Engineer: The target is the multimeric flavodoxin WrbA from Bacillales: MKITVVSGSTRENSNSEWLANRLIEGHEVDWLKLREYKIHPIVDQRHTPGGFTLVDDDYDTLIKQVVNSDLIVFATPLYWYGMSGLMKNFIDRWSQSLRDTTFDFRQAMEGKRCFLLIVGGNQVHLKALPLVQQFQLIFEFMKIDFKGYLIGQGSKPGEVKLDHRGLAELGVWREKFQLWADEN

The starting design is a 64-residue minibinder: DDEDDREFDEAERIAREMFRKRGVDPDDIEGWTEEDIEDFVEEVLEEFRERREFDEDFDDDDER

This is the structural model for those sequences.
Amino acid sequence: MKITVVSGSTRENSNSEWLANRLIEGHEVDWLKLREYKIHPIVDQRHTPGGFTLVDDDYDTLIKQVVNSDLIVFATPLYWYGMSGLMKNFIDRWSQSLRDTTFDFRQAMEGKRCFLLIVGGNQVHLKALPLVQQFQLIFEFMKIDFKGYLIGQGSKPGEVKLDHRGLAELGVWREKFQLWADEN
Amino acid sequence: DDEDDREFDEAERIAREMFRKRGVDPDDIEGWTEEDIEDFVEEVLEEFRERREFDEDFDDDDER
């Protein structure tokens, strides 16, 4: 089972990336740390004659890597009750991929297994639920197989290691990931 | 970079142990609702607290 972690973290040594790294330990993993790439915001050309124009950035390379994985983990900090701007820019470009004639993005993502990982500060287990619902709607629209989500609590670097509730739940998801890997 | 997991987290370990002991059918695990996961996690946290209380009492006795 090949996993791609799409990280919307804006900094090194983030709690979300630490927790994600623990979750995927022992699997074949490609990391896509969005902060390391150039992804321009979407320009809505869905109804423009001729369709979307070419954008000279890293998006096309990254989205093709994402669709070729067996399972995608979306890892993001909770910023203003939503996903990070880096993650949002990446996902907004999916509108371009849906119109791309060089490959069938919808077919590539339909039934694709996806997992959501969110880390935030105080009361994150309540405050992250709107973001979980946003991803649920995105995944339902794409007919993605939404396997589940994990919410960790941590503000300062390293604080997520002290979130015993989140780490207990992490243990459950690590076992589930192993069972999915063994199905192959 | 020093974020490696050299530090032991007993809550995660207990969760994995308890999960494996259930011997759960993969199809049943796929059917776990959010409530099922939450209930299981609460059982893990109860076991975690009990083990910490036992270890603390034993350590205190050793100083006598």
């Amino acid at each position: 089972m090949k996993i791609t972690v799409v990280s919307g973290s804006t900094r090194e040594n983030s709690n979300s990336e630490w927790l994600a790294n623990r979750l995927i330990e022992g699997h074949e993993v490609d990391w896509l740390k969005l902060r390391e790439y150039k992804i321009h915001p979407i320009v809505d050309q869905r109804h423009t004659p001729g369709g979307f124009t070419l954008v000279d950035d890293d998006y096309d390379t990254l989205i093709k890597q994402v669709v070729n994985s067996d399972l995608i983990v979306f890892a993001t900090p909770l910023y203003w009750y939503g996903m990070s701007g880096l993650m949002k820019n990446f996902i907004d470009r999916w509108s371009q991929s849906l119109r791309d004639t060089t490959f069938d993005f919808r077919q590539a993502m339909e039934g694709k297994r996806c997992f959501l990982l969110i880390v935030g500060g105080n009361q994150v287990h309540l405050k992250a639920l709107p973001l979980v619902q946003q991803f649920q709607l995105i995944f339902e629209f794409m007919k993605i197989d939404f396997k589940g989500y994990l919410i960790g609590q941590g503000s300062k670097p390293g604080e997520v290691k002290l979130d015993h509730r989140g780490l207990a739940e992490l243990g459950v998801w690590r076992e589930k990931f192993q069972l999915w890997a063994d199905e192959n | 970079d020093d974020e490696d997991d050299r530090e032991f987290d007993e809550a995660e370990r207990i969760a994995r142990e308890m999960f494996r002991k259930r011997g759960v059918d993969p199809d049943d695990i796929e059917g776990w609702t959010e409530e099922d996961i939450e209930d299981f996690v609460e059982e893990v946290l109860e076991e975690f607290r009990e083990r910490r209380e036992f270890d603390e009492d034993f350590d205190d006795d050793d100083e006598r």

Where does it sit?

Analyst: Mainly along the target helix bearing His164, Ala168, Val172 and Glu175. All structures and binding effects here are computed, not measured.

Engineer: The first trial is R16K. Binder Arg16 touches target Gly171 and salt-bridges Glu175, close to Arg174. Does the mutation make the binder stick better?

Analyst: No, predicted binding worsens, so the starting design stays the parent, our best so far. No reliable pose emerges. In this setting, the shorter lysine may reach Glu175 less well.

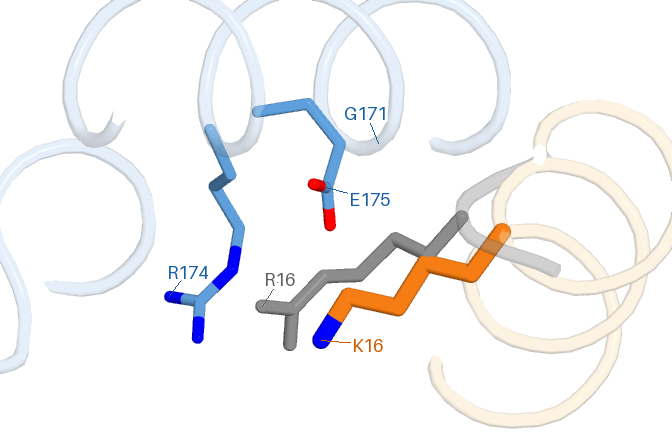
R16K beside target Gly171, Arg174 and Glu175, with the old side chain gray, the new orange and target residues blue. The close-ups each come from a single predicted structure, whose polar contacts are dashed; the text goes by what most predictions agree on, which may be fewer bonds.

Engineer: Binder Ala15 touches target Ala168, and binder Glu34 hydrogen-bonds to target Tyr149. How do A15V and E34M affect the bound state?

Analyst: It is predicted to be stabilised, and both carry forward. The pose shifts: Val15 meets target Gly171, Met34 lies against target Tyr149 and Trp173, and binder Phe8 reaches target Leu170. Added nonpolar contact probably helps, though neither mutation is isolated.

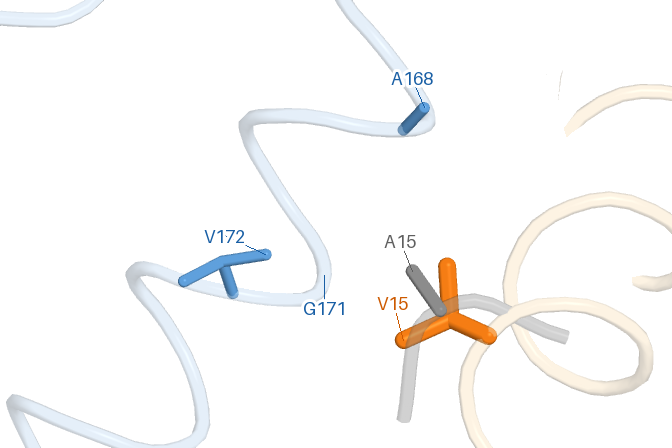
A15V with target Ala168, Gly171 and Val172.

Engineer: Binder Val41 rests on target Arg165, Ala168 and Glu169, while binder Arg52 grazes target His164. Is V41H with R52Q neutral?

Analyst: No, it is predicted to be highly detrimental, with no dependable pose. A larger, polar histidine may not fit valine's place, but R52Q could contribute.

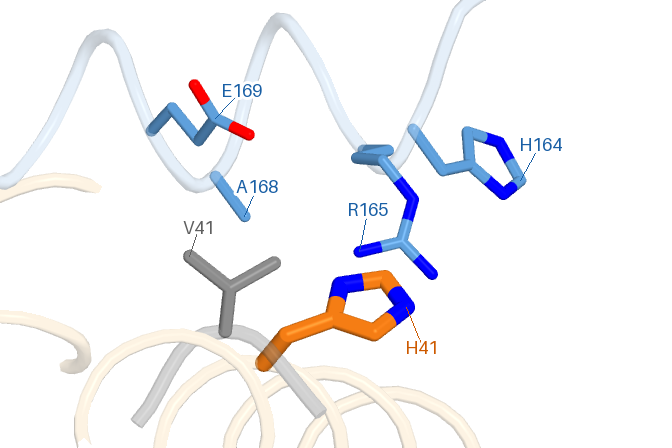
V41H laid onto the parent's pose, with target His164, Arg165, Ala168 and Glu169.

Engineer: Binder Ala11 touches target Leu167. Could A11G cost some grip?

Analyst: Yes, the predicted grip loosens greatly, and placement becomes uncertain. Glycine removes the contacting methyl group and probably weakens the helix.

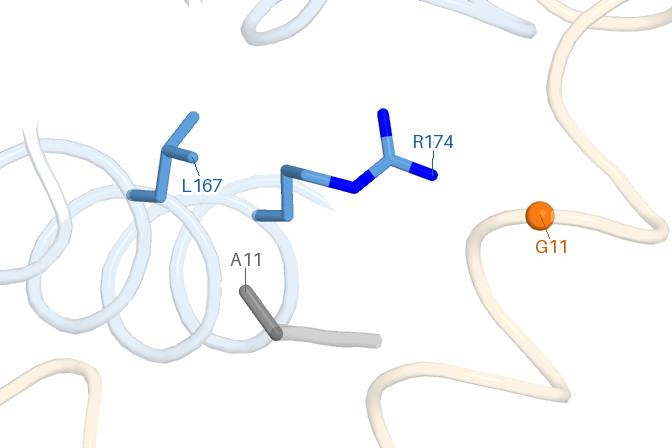
A11G laid onto the parent's pose, with target Leu167 and Arg174.

Engineer: Binder Asp5 salt-bridges target Arg22. Your verdict on D5A: tighter, looser or the same?

Analyst: Looser, by prediction. Ala5 makes no lasting contact, and losing the charge pair plausibly outweighs binder Val15 gaining target Ala168.

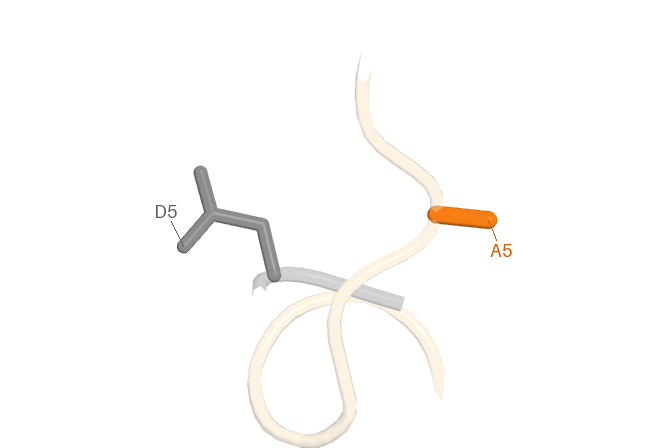
D5A, with the parent laid onto the new pose and no target residue close enough to draw.

Engineer: Binder Val15 touches target Gly171, and binder Phe48 touches target His164. Does the V15S, F48L variant bind less well than the parent?

Analyst: Yes, less well in the model. Ser15 hydrogen-bonds to the target backbone at Ala168 and Val172, and Leu48 keeps His164, but binder Asp4, Asp5 and Phe8 lose contacts. Those hydrogen bonds may not repay burying a hydroxyl, although the two effects are not separated.

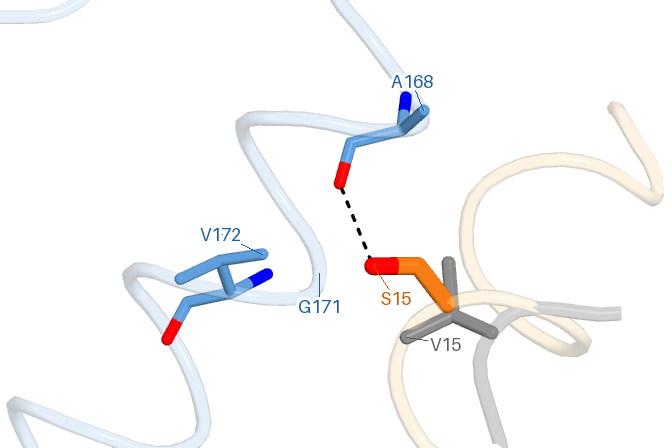
V15S with target Ala168, Gly171 and Val172.

Engineer: Binder Glu30 hydrogen-bonds to target Lys176 and Trp180, near the like-charged Glu183. Does E30I, together with F48L beside target His164, improve binding?

Analyst: No, predicted binding stays roughly where it was, and neither is kept. Ile30 retains the backbone bond to Lys176 and touches target Leu179 and Glu183, while Leu48 still meets His164. This hints that serine caused the previous loss, unless E30I offsets a cost of F48L.

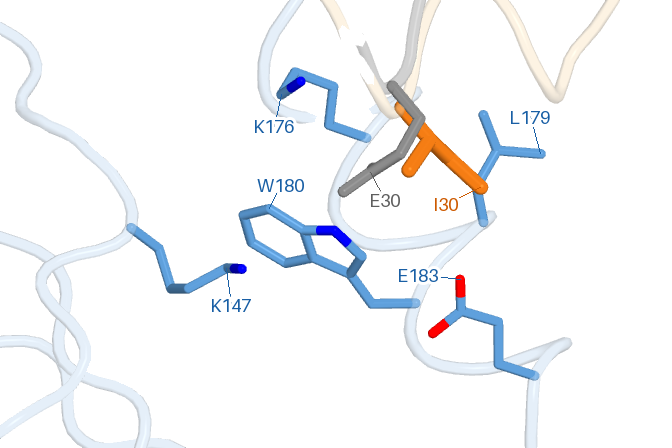
E30I with target Lys147, Lys176, Leu179, Trp180 and Glu183.

Engineer: Binder Val41 sits against target Arg165, Ala168 and Glu169, and binder Phe48 against target His164. What do V41A and F48Q do to the bound state?

Analyst: It is strongly destabilised in the prediction, leaving no trustworthy pose. Both remove nonpolar surface from the binder's third helix, and either could be responsible.

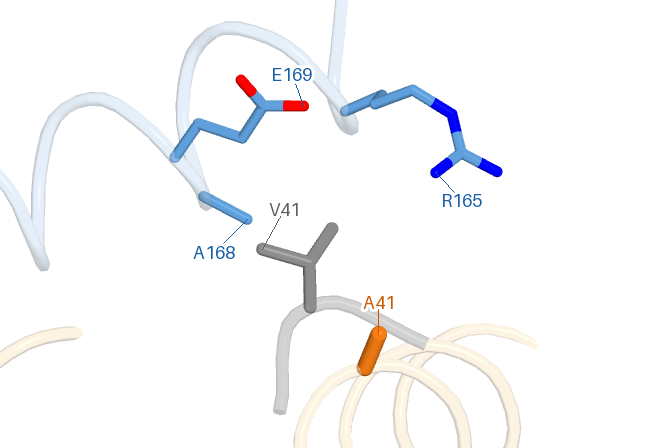
V41A laid onto the parent's pose, with target Arg165, Ala168 and Glu169.

Engineer: Trp32, in a binder loop, leans on target Val172. Is W32M neutral?

Analyst: No, it is predicted to be beneficial and joins the parent. Met32 keeps Val172 and adds a backbone hydrogen bond to target Lys176. A slimmer, flexible side chain may let the loop settle.

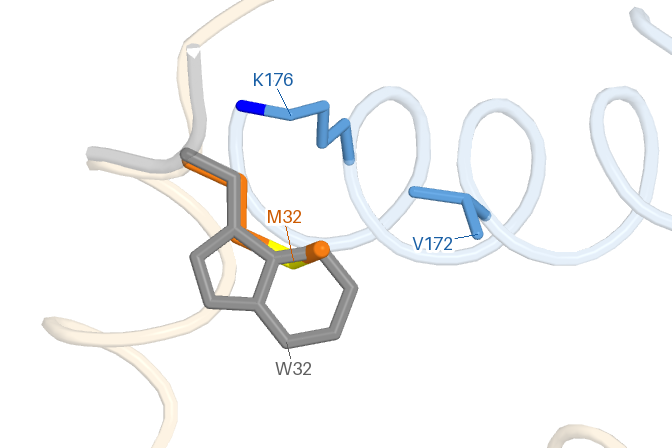
W32M with target Val172 and Lys176.

Engineer: Binder Ala11 touches target Leu167, and binder Glu12 salt-bridges target Arg174. Could A11M with E12D weaken the grip?

Analyst: No, the modelled grip tightens, and both are kept. Met11 spans target His164, Leu167 and Ala168, while Asp12 preserves the bridge. Methionine's wider reach is a plausible reason, but E12D may share the credit.

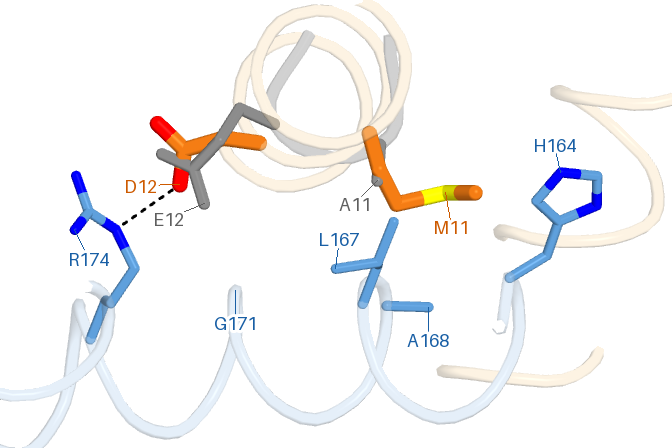
A11M and E12D with target His164, Leu167, Ala168, Gly171 and Arg174.

Engineer: Binder Glu7 touches target Leu162 and hydrogen-bonds to His164. Is E7D tighter, looser or the same?

Analyst: About the same, as computed, so Glu7 stays. Asp7 loses Leu162 but rests against His164 and keeps the hydrogen bond, which apparently suffices.

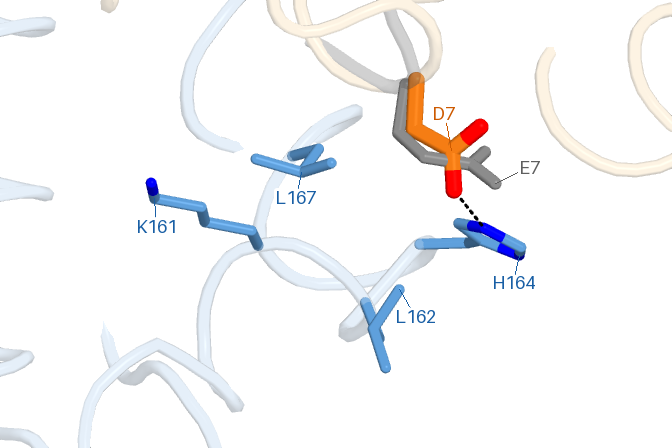
E7D with target Lys161, Leu162, His164 and Leu167.

Engineer: Binder Met11 covers target His164, Leu167 and Ala168. Does M11W bind less well than the parent?

Analyst: Yes, far less well by prediction. Trp11 touches the same residues, and binder Glu7 loses target Leu162, which hardly explains the drop. The rigid ring may be too bulky here.

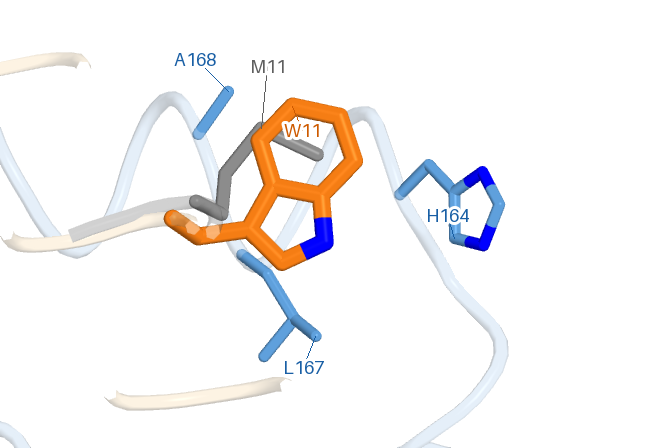
M11W with target His164, Leu167 and Ala168.

Engineer: Binder Phe8 nestles among target Trp18, Arg22, Leu170 and Arg174. Does F8Q make the binder stick better?

Analyst: No, predicted binding is much worse, without a convincing pose. The ring probably fills a patch of nonpolar side chains and arginine stems that polar glutamine suits poorly.

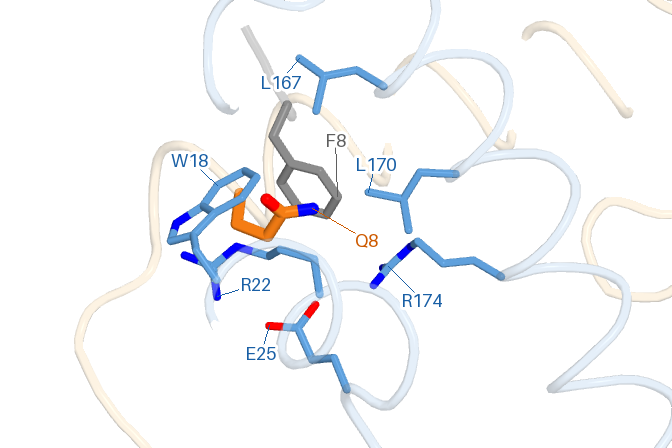
F8Q laid onto the parent's pose, with target Trp18, Arg22, Glu25, Leu167, Leu170 and Arg174.

Engineer: Binder Phe19 touches target Val172 and Glu175. Binder Ile29 touches target Leu179 and makes a backbone hydrogen bond to Lys176. How do F19L and I29L affect the bound state?

Analyst: The model has it stabilised, making this the parent. Leu19 keeps only Glu175, while Leu29 holds its contacts and adds packing against Glu175 and Lys176. The leucines may fit this stretch better together, but their shares are unknown.

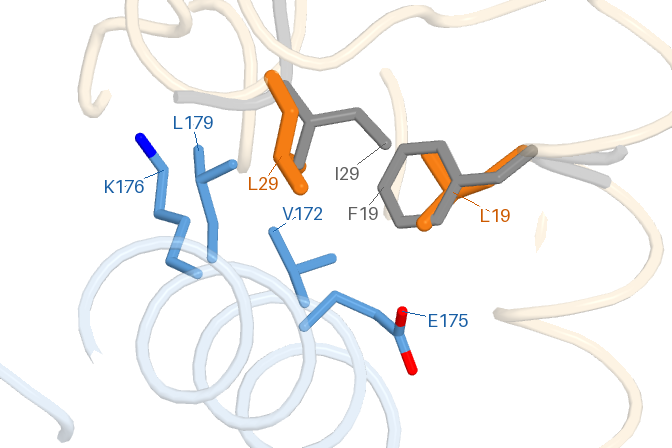
I29L and F19L with target Val172, Glu175, Lys176 and Leu179.

Engineer: Binder Met32 now only brushes target Val172 and Lys176. Is M32I a neutral change?

Analyst: No, it is computed to be very detrimental. Ile32 just grazes Lys176, binder Glu30 loses its backbone bond to that lysine, and binder Arg16 leaves target Glu175. Unlike methionine or tryptophan, isoleucine branches next to the backbone, which may distort the loop.

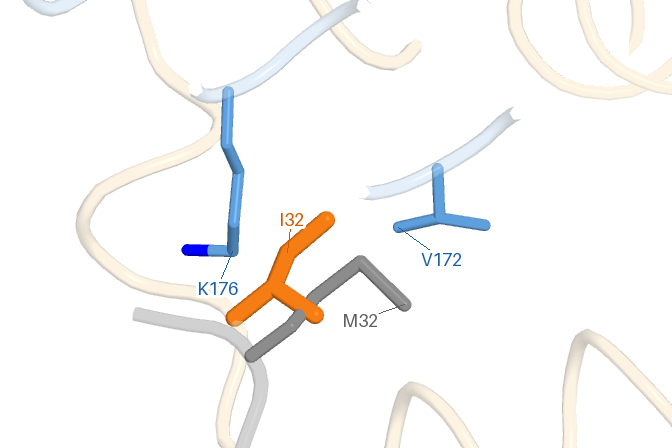
M32I with target Val172 and Lys176.

Engineer: Binder Glu7 contacts target Leu162 and His164, and binder Glu38 skims target Arg165. Could E7D with E38H cost some grip?

Analyst: No, the predicted grip stays about as before, and the parent stands. Asp7 again bonds to His164, while His38 scarcely reaches target Tyr149 and Glu169, probably too peripheral to matter.

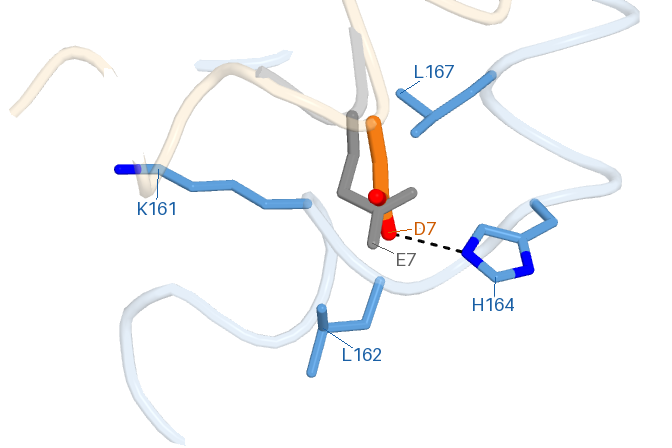
E7D beside target Lys161, Leu162, His164 and Leu167.

Engineer: Binder Asp1 and Asp62 have no stable target contact. What is the verdict on D1S with D62S?

Analyst: Much the same predicted binding, so neither is adopted. Binder Asp4 gains a salt bridge to target Lys161, but neither serine engages the target, which likely explains the indifference.

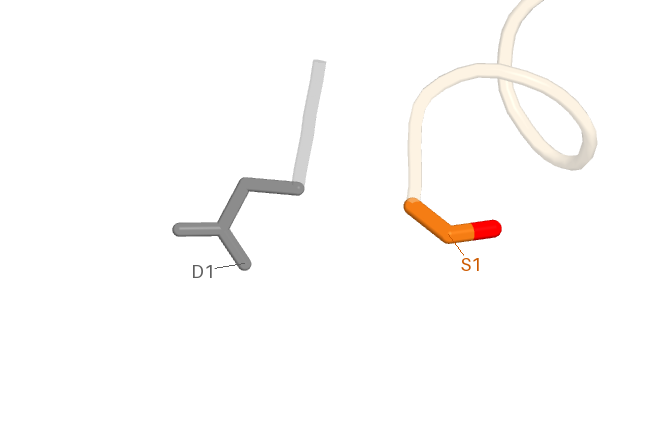
D1S, with no target residue close enough to draw.

Engineer: Binder Arg16 now rests on target Glu175, near Arg174. Does R16K bind less well than this parent?

Analyst: No, about as well in the model, and Arg16 stays. Lys16 has the same neighbours. Arginine no longer salt-bridges Glu175, which may be why a mutation that hurt earlier is now tolerated.

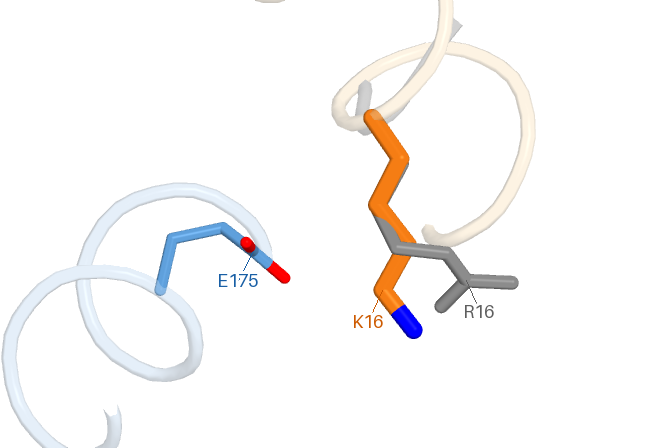
R16K with target Glu175.

Engineer: Which design is best overall?

Analyst: The one carrying A11M, E12D, A15V, F19L, I29L, W32M and E34M, predicted to bind far better than the start, with a confidently modelled interface: DDEDDREFDEMDRIVREMLRKRGVDPDDLEGMTMEDIEDFVEEVLEEFRERREFDEDFDDDDER

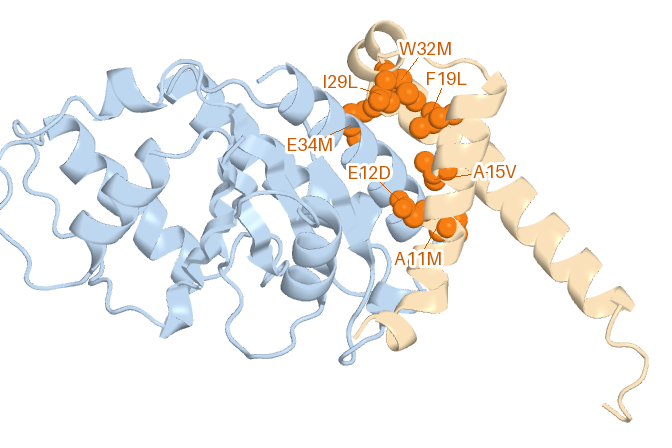
The final complex, with the target pale blue, the binder pale orange and side chains that differ from the start as orange spheres.

Engineer: What does this target want from a binder?

Analyst: The predictions favor a fitted nonpolar face. On the binder's first helix, that means aromatic Phe8 against target Trp18 and Leu170, flexible Met11 over target Leu167, and compact Val15 by target Gly171. Further along, binder Leu29 meets target Leu179, binder Met34 covers target Tyr149 and Trp173, and binder Val41 sits on target Ala168. Several of these preferences rest on paired mutations.

Around that face, they favor acids at binder positions 7 and 12, facing target His164 and Arg174, and backbone hydrogen bonds to target Lys176, with unbranched Met32 in the nearby binder loop. They disfavor glycine or tryptophan at binder position 11, glutamine at 8, isoleucine at 32 and removing Asp5 while it holds a salt bridge. Less certainly, they argue against serine at 15 and histidine or alanine at 41.